# Fitting a nanobody to a helical site on an EthD domain-containing protein

This site on an EthD domain-containing protein posed a mixed chemical problem. Asparagine, glutamate and lysine, which are costly to bury without polar partners, lay beside proline, leucine and aromatic side chains, which prefer a nonpolar cover. A nanobody had to accommodate both. All structures and binding outcomes described here were computed, not measured.

Target sequence: MLKLTFCMHRLPHLTREQFQNYWENKHPLSAPSNAVEVLGIRKYIQVFPLSEADNSSVKKVRNGSNEFDGVAEIWIDDLETFTTKWKTGEGKEAFESFLEDEKNFVDWERSICFLAEEKVVLGGQ

Starting nanobody: EVQLVESGGGLVKPGGSLRLSCAASGFTFSDYNLAWFRQAPGKEREFVSAILYDGDSYYVDSVKGRFTISRDNAKNSLYLQMNSLRAEDTAVYYCAAKRKNSKQVGFIDYWGQGTLVTVSS

The two are predicted to dock like this:
Amino acid sequence: MLKLTFCMHRLPHLTREQFQNYWENKHPLSAPSNAVEVLGIRKYIQVFPLSEADNSSVKKVRNGSNEFDGVAEIWIDDLETFTTKWKTGEGKEAFESFLEDEKNFVDWERSICFLAEEKVVLGGQ
Amino acid sequence: EVQLVESGGGLVKPGGSLRLSCAASGFTFSDYNLAWFRQAPGKEREFVSAILYDGDSYYVDSVKGRFTISRDNAKNSLYLQMNSLRAEDTAVYYCAAKRKNSKQVGFIDYWGQGTLVTVSS
Repeated sequence: MLKLTFCMHRLPHLTREQFQNYWENKHPLSAPSNAVEVLGIRKYIQVFPLSEADNSSVKKVRNGSNEFDGVAEIWIDDLETFTTKWKTGEGKEAFESFLEDEKNFVDWERSICFLAEEKVVLGGQ
Repeated sequence: EVQLVESGGGLVKPGGSLRLSCAASGFTFSDYNLAWFRQAPGKEREFVSAILYDGDSYYVDSVKGRFTISRDNAKNSLYLQMNSLRAEDTAVYYCAAKRKNSKQVGFIDYWGQGTLVTVSS
């Protein structure tokens, strides 16, 4: 199981509220109804950072860098899923629908995307 | 039972106007983001416009400036005013609803059955 992590910055003309509302409420309307199946998505989580005020003490501990405006977390079975289902056929079309809509609210040049393995250290289930 | 019913489709000449309506029963619009999609013959259903629960509206580029989406939560009704119609706008138009704060990508909760719009000389 791999996790795709997409850490996003908003486009310069948007407020954080505009970015998060678009991402939560409009962006899902852009995907075809079979997107989960054709992309092989096992789980999808939207992570909404708390306000700057609520995060102030957390950020100050490590003199943190610029905050992201949202983080998408998407689980797939393996790297082959990405290199095949996301790159060909109906999966590619679904992926391209997401990419096209991202142009409306995501600053790609300032955003970071990567695949990773998870190791559970504490908790589980 | 939840139902979405579109009306107002028909035959219109290029440059003309139509107003589509979508009436809901079985749920209250105020908790829902609403959208219009369209499907031309032999093509996939495509996004046209959305109006969110908070009133923000969005349009695909090909209809910006020509189409206006609106909602009336008291009447459980969604509207699409279509002006300056073109042959490319010929399609079956579908009303769609998705609950606000949805964490599920690609899922529309409810679809209408569609209304045909034909733009022809």

Numbering runs sequentially along each chain rather than by an antibody scheme. Every swap was made in the binder and compared with the parent sequence, meaning the best design up to that point.

## Trial 1: Y53N

Y53N, in CDR2, was strongly disfavored by the calculation. Tyr53 had rested against target Asn25, whereas the variant could not be placed reliably. Asparagine probably offered too little surface to replace the ring.

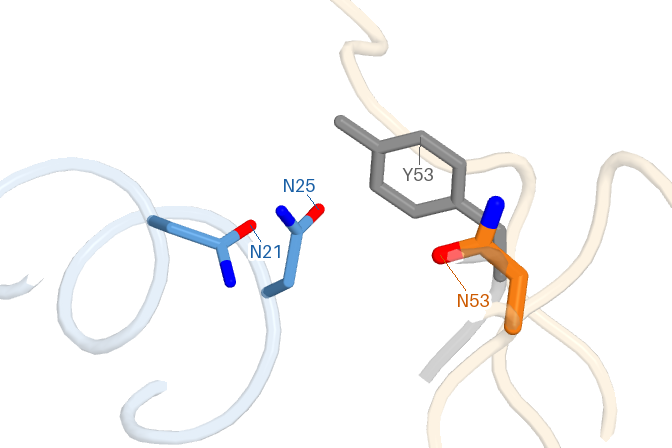
Y53N with target Asn21 and Asn25, showing the old side chain in gray, the new one in orange and target residues in blue. In every panel, a dashed line is a polar contact in that particular model; the text goes by what most predictions agree on, which may be fewer bonds.

## Trial 2: A35I

With A35I in CDR1, the modelled interface deteriorated sharply. Ala35 had only grazed target Leu29, and isoleucine left no dependable binding mode. Although leucine suits a hydrophobic partner, there may have been no room for a branched one.

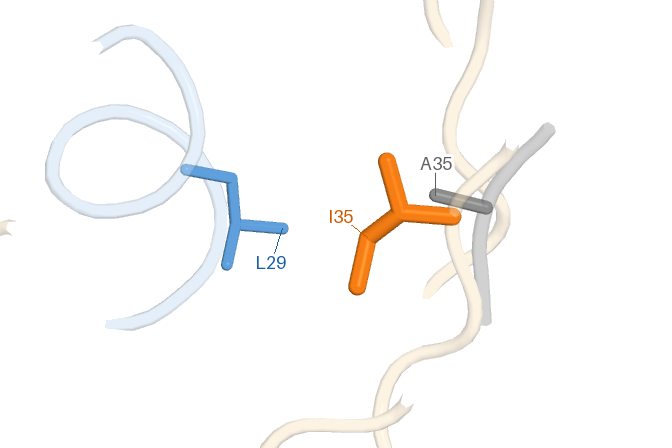
A35I beside target Leu29.

## Trial 3: L52Y

The calculation heavily disfavored L52Y in CDR2. Leu52 had fitted against target Asn25 and Lys26, but with tyrosine the placement became uncertain. The longer, rigid ring perhaps crowded the helix.

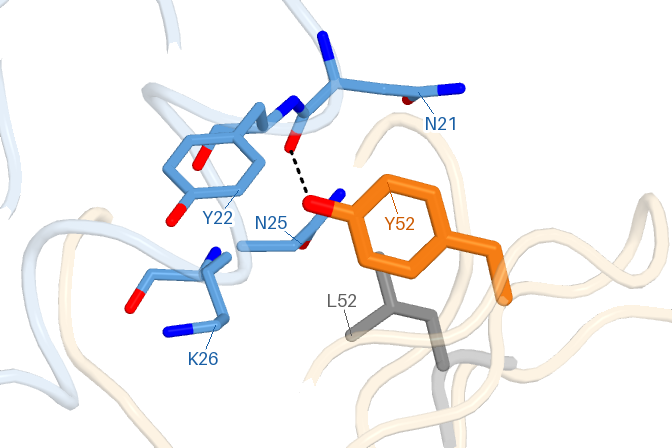
L52Y with target Asn21, Tyr22, Asn25 and Lys26.

## Trial 4: Y53D and N101Y

Pairing Y53D with N101Y in CDR3 made the modelled interface deteriorate badly. Tyr53 had covered target Asn25, while Asn101 had touched target Glu24 and made a backbone hydrogen bond to Asn25. No convincing complex emerged, and either swap could have been responsible.

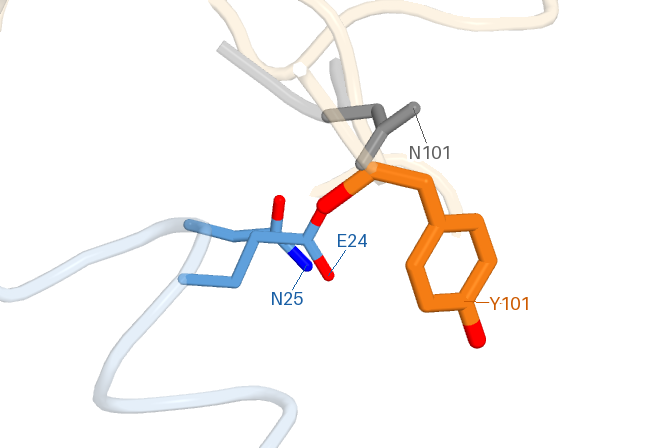
N101Y beside target Glu24 and Asn25.

## Trial 5: Y53T

Y53T was strongly disfavored by the calculation. With threonine replacing the ring that lay on target Asn25, the nanobody again had no reliable placement. This suggested that a hydroxyl on a short side chain could not substitute for tyrosine's reach.

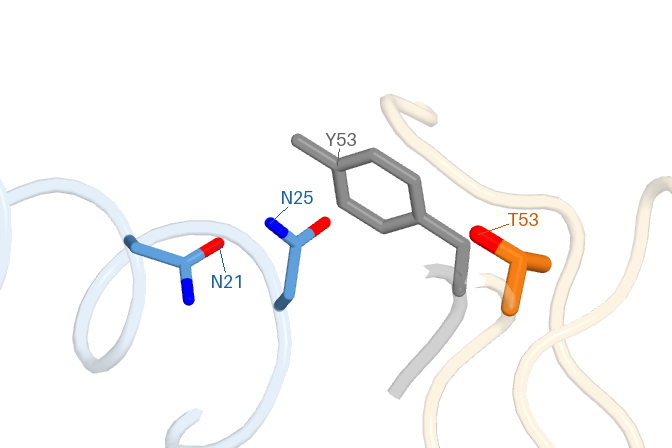
Y53T beside target Asn21 and Asn25.

## Trial 6: K98R

K98R in CDR3 improved the modelled interface and entered the parent sequence. Arginine lay against target Pro28 and Leu29, just as lysine had. Elsewhere, binder Phe47 gained contact with Leu29, and binder Phe107 with target Pro28 and Phe98. Binder Glu44 no longer sat near the like charge of target Glu93, and binder Val105 left target Tyr44. The broad guanidinium group may have helped seat the aromatic rings on this nonpolar patch.

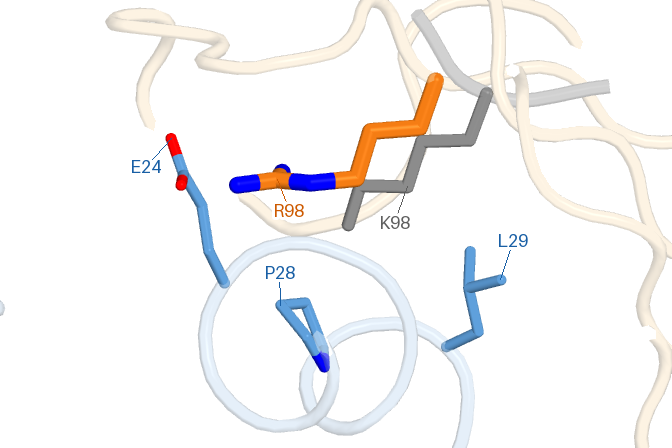
K98R with target Glu24, Pro28 and Leu29.

## Trial 7: I108V

The calculation favored I108V in CDR3, and the swap was kept. Both side chains merely brushed target Leu29, so the contacts did not explain the gain.

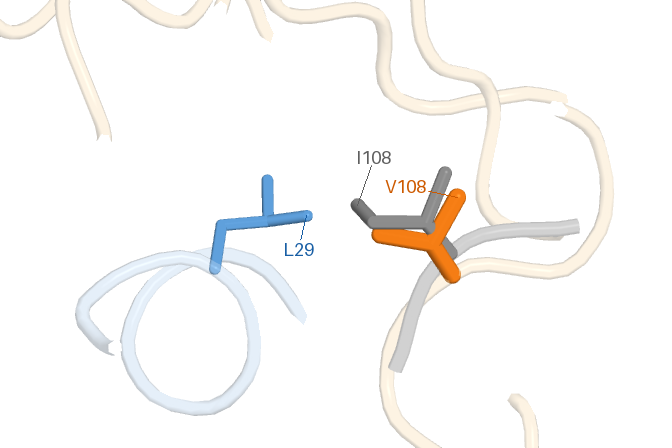
I108V beside target Leu29.

## Trial 8: N101G and K103D

With N101G and K103D together in CDR3, the modelled interface improved, and both were carried forward. In the parent sequence, Asn101 had only skimmed target Glu24. Gly101 made a backbone hydrogen bond to target Asn25, and binder Ser102 gained backbone and side-chain hydrogen bonds to Glu24. Neither Lys103 nor Asp103 held a lasting target contact. Glycine's flexibility may have let the loop approach the helix, though the charge reversal could also have contributed.

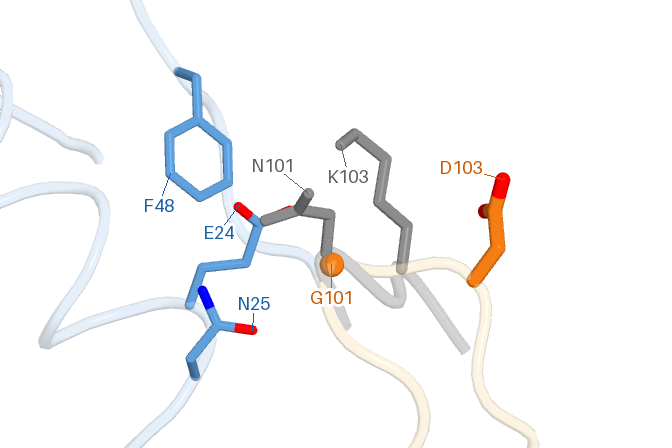
N101G and K103D with target Glu24, Asn25 and Phe48.

## Trial 9: K100E and F107R

The CDR3 swaps K100E and F107R were heavily disfavored by the calculation. Lys100 had scarcely reached target Asn25, but Phe107 had nestled among target Pro28, Val36, Tyr44 and Phe98. The variant had no trustworthy placement. Putting a charge into that hydrophobic cluster seemed the likelier cause, although it was not tested alone.

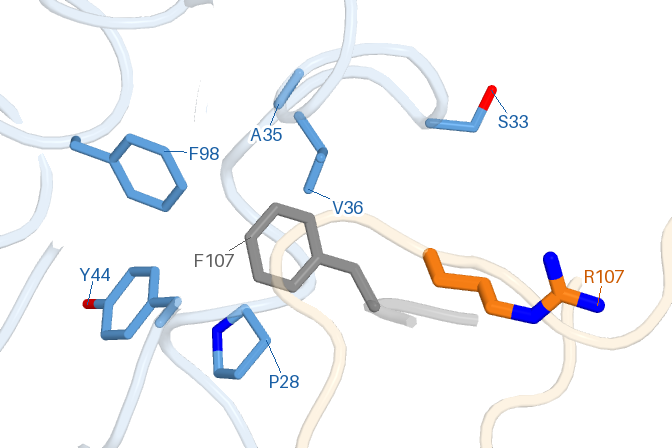
F107R with target Pro28, Ser33, Ala35, Val36, Tyr44 and Phe98.

## Trial 10: D54N and G101A

D54N in CDR2, combined with G101A, left the modelled interface essentially level, and neither was kept. Asp54's hydrogen bond to target Asn21 faded to a light touch. Ala101 grazed target Glu24 instead of bonding to Asn25, and binder Ser102 lost its bonds to Glu24. These polar contacts apparently added little net benefit, perhaps because water could replace them.

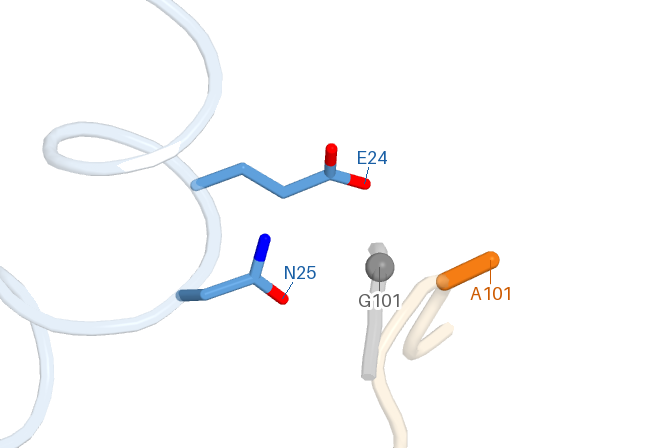
G101A beside target Glu24 and Asn25.

## Trial 11: D54N and R98K

When D54N came with R98K, the modelled interface deteriorated. Asn54 again hardly reached target Asn21. Lys98 still met target Pro28 and Leu29, but binder Phe107 lost target Tyr44, and framework Trp111 lost target Ser33. Since arginine alone had helped in trial 6, its removal was the more plausible cause.

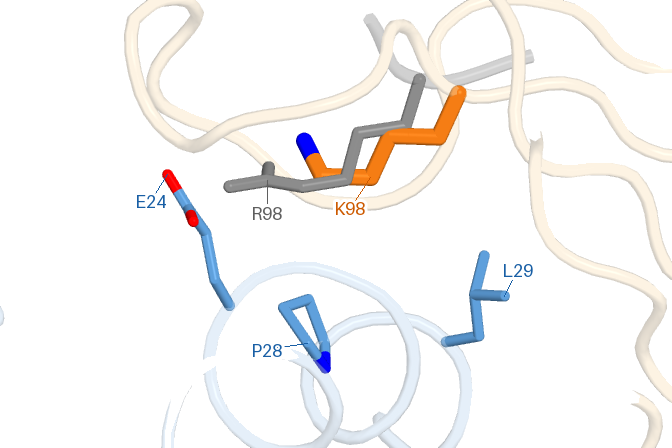
R98K with target Glu24, Pro28 and Leu29.

## Trial 12: S57A

S57A in CDR2 made no appreciable difference to the calculation, so the parent sequence stood. Neither serine nor alanine engaged the target consistently.

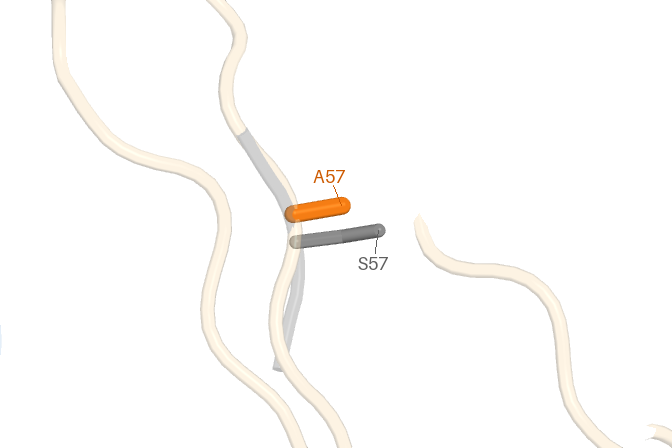
S57A, with no target residue near enough to draw.

## Trial 13: R98K and G101N

Restoring starting residues through R98K and G101N was strongly disfavored by the calculation. Lys98 retained contact with target Pro28 and Leu29. Asn101 kept the backbone bond to target Asn25, added a side-chain bond to it and leaned on Glu24. However, hydrogen bonds from binder Tyr53 to target Asn21 and from binder Ser102 to Glu24 disappeared. This exchange of contacts did not readily explain so large a decline.

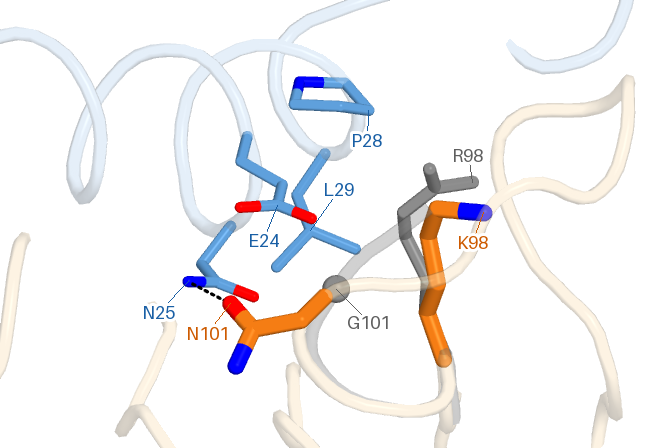
R98K and G101N with target Glu24, Asn25, Pro28 and Leu29.

## Trial 14: S57A and V105G

S57A together with V105G in CDR3 improved the modelled interface, and both joined the parent sequence. Neither position had a persistent target contact before or after, and binder Ser102 lost a hydrogen bond to target Glu24, so the contacts offered no explanation. Because S57A alone had been neutral, the gain probably came from Gly105 or from the combination.

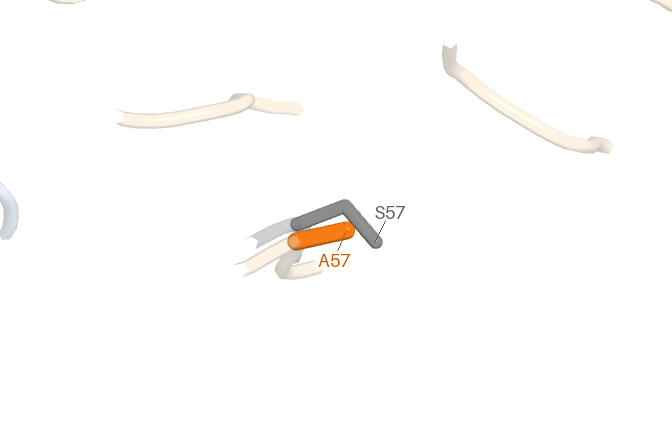
S57A, with no target residue within drawing range.

## Trial 15: D54H and Y58Q

The calculation disfavored the CDR2 pair D54H and Y58Q. His54 preserved the hydrogen bond to target Asn21, Gln58 still lay against target Tyr22 and Lys26, and binder Phe107 gained target Ala31. Glutamine may have covered that surface less well than a tyrosine ring, but the swaps were not separated.

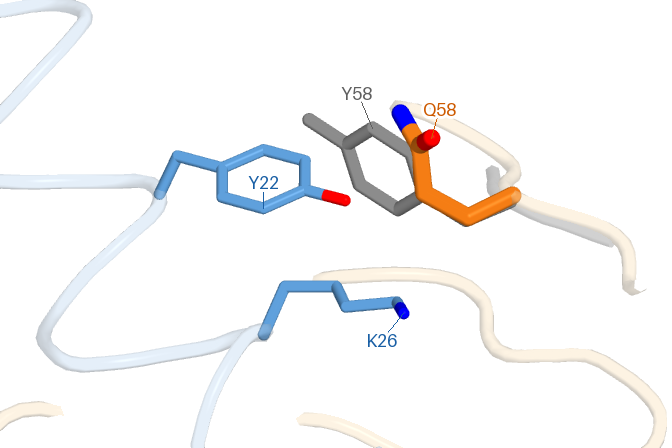
Y58Q beside target Tyr22 and Lys26.

## Trial 16: Y53N and R98Y

Under Y53N and R98Y, the modelled interface deteriorated severely. Tyr53 had bonded to target Asn21 and covered Asn25, whereas Asn53 held no stable contact. Tyr98 kept target Leu29 but traded Pro28 for Asn25, bonding to its backbone. The nanobody shifted, binder Asn33 lost its packing against Asn25, and framework Arg45 lost both its backbone pairing and its packing with target Ser33. The disruption thus extended well beyond the swapped residues.

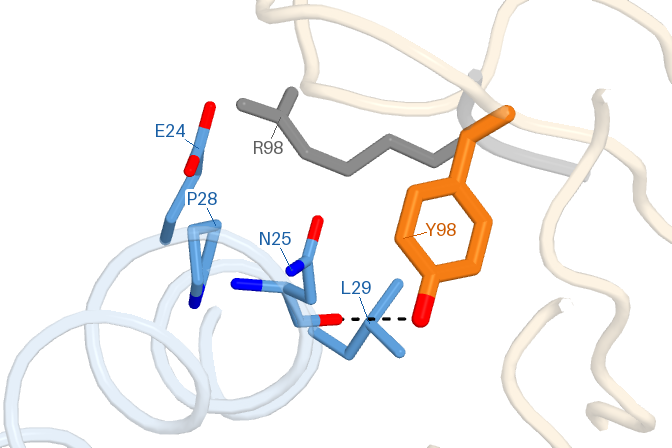
R98Y with target Glu24, Asn25, Pro28 and Leu29.

## Trial 17: L52F and F107E

L52F with F107E was strongly disfavored by the calculation. Leu52 had sat against target Asn25 and Lys26, and Phe107 in the target's hydrophobic cluster, but the variant could not be positioned with confidence. Crowding at 52 and burial of a charge at 107 were both plausible causes.

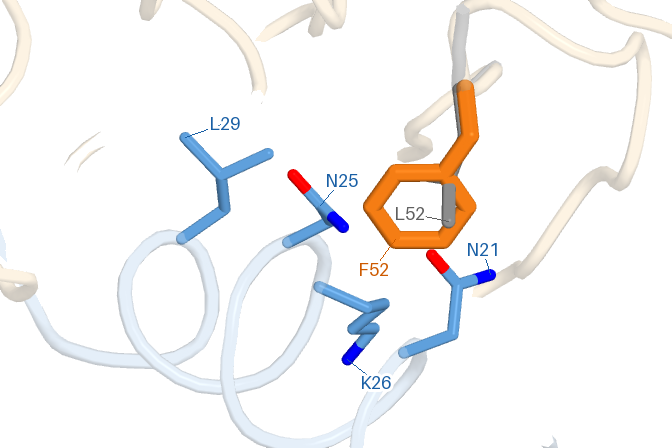
L52F, with the variant overlaid on the parent's pose, beside target Asn21, Asn25, Lys26 and Leu29.

## The resulting design

The best design came from trial 14 and carried S57A, K98R, N101G, K103D, V105G and I108V. The calculation greatly favored it over the start, and its interface was predicted with confidence.

Final nanobody: EVQLVESGGGLVKPGGSLRLSCAASGFTFSDYNLAWFRQAPGKEREFVSAILYDGDAYYVDSVKGRFTISRDNAKNSLYLQMNSLRAEDTAVYYCAARRKGSDQGGFVDYWGQGTLVTVSS

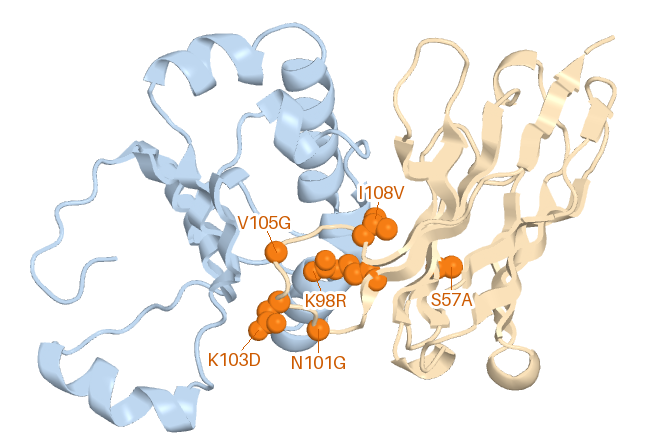
The whole final complex, with the target in pale blue, the binder in pale orange and side chains that differ from the start as orange spheres.

## What this target wants from a binder

The predictions favored close cover of the target's nonpolar patch. Binder Arg98 lay over Pro28 and Leu29 and was preferred to lysine, while binder Phe107 supplied a ring for target Pro28, Val36, Tyr44 and Phe98. Binder Ala35, Phe37 and Phe47 surrounded Leu29, and framework Arg45 and Trp111 held target Ser33.

Along the target's polar stretch from Asn21 to Lys26, the favored binder kept a hydrogen-bonding Asn33, an aliphatic Leu52 and aromatic Tyr53 and Tyr58. In CDR3, the predictions preferred valine at 108 and combinations containing glycine at 101 and 105.

They argued against small polar residues at binder position 53 and added bulk at 35 or 52. Charge at 107 also looked unfavorable, though only paired swaps tested it. Extra hydrogen bonds near target Glu24 and Asn25 were an unreliable guide to predicted binding.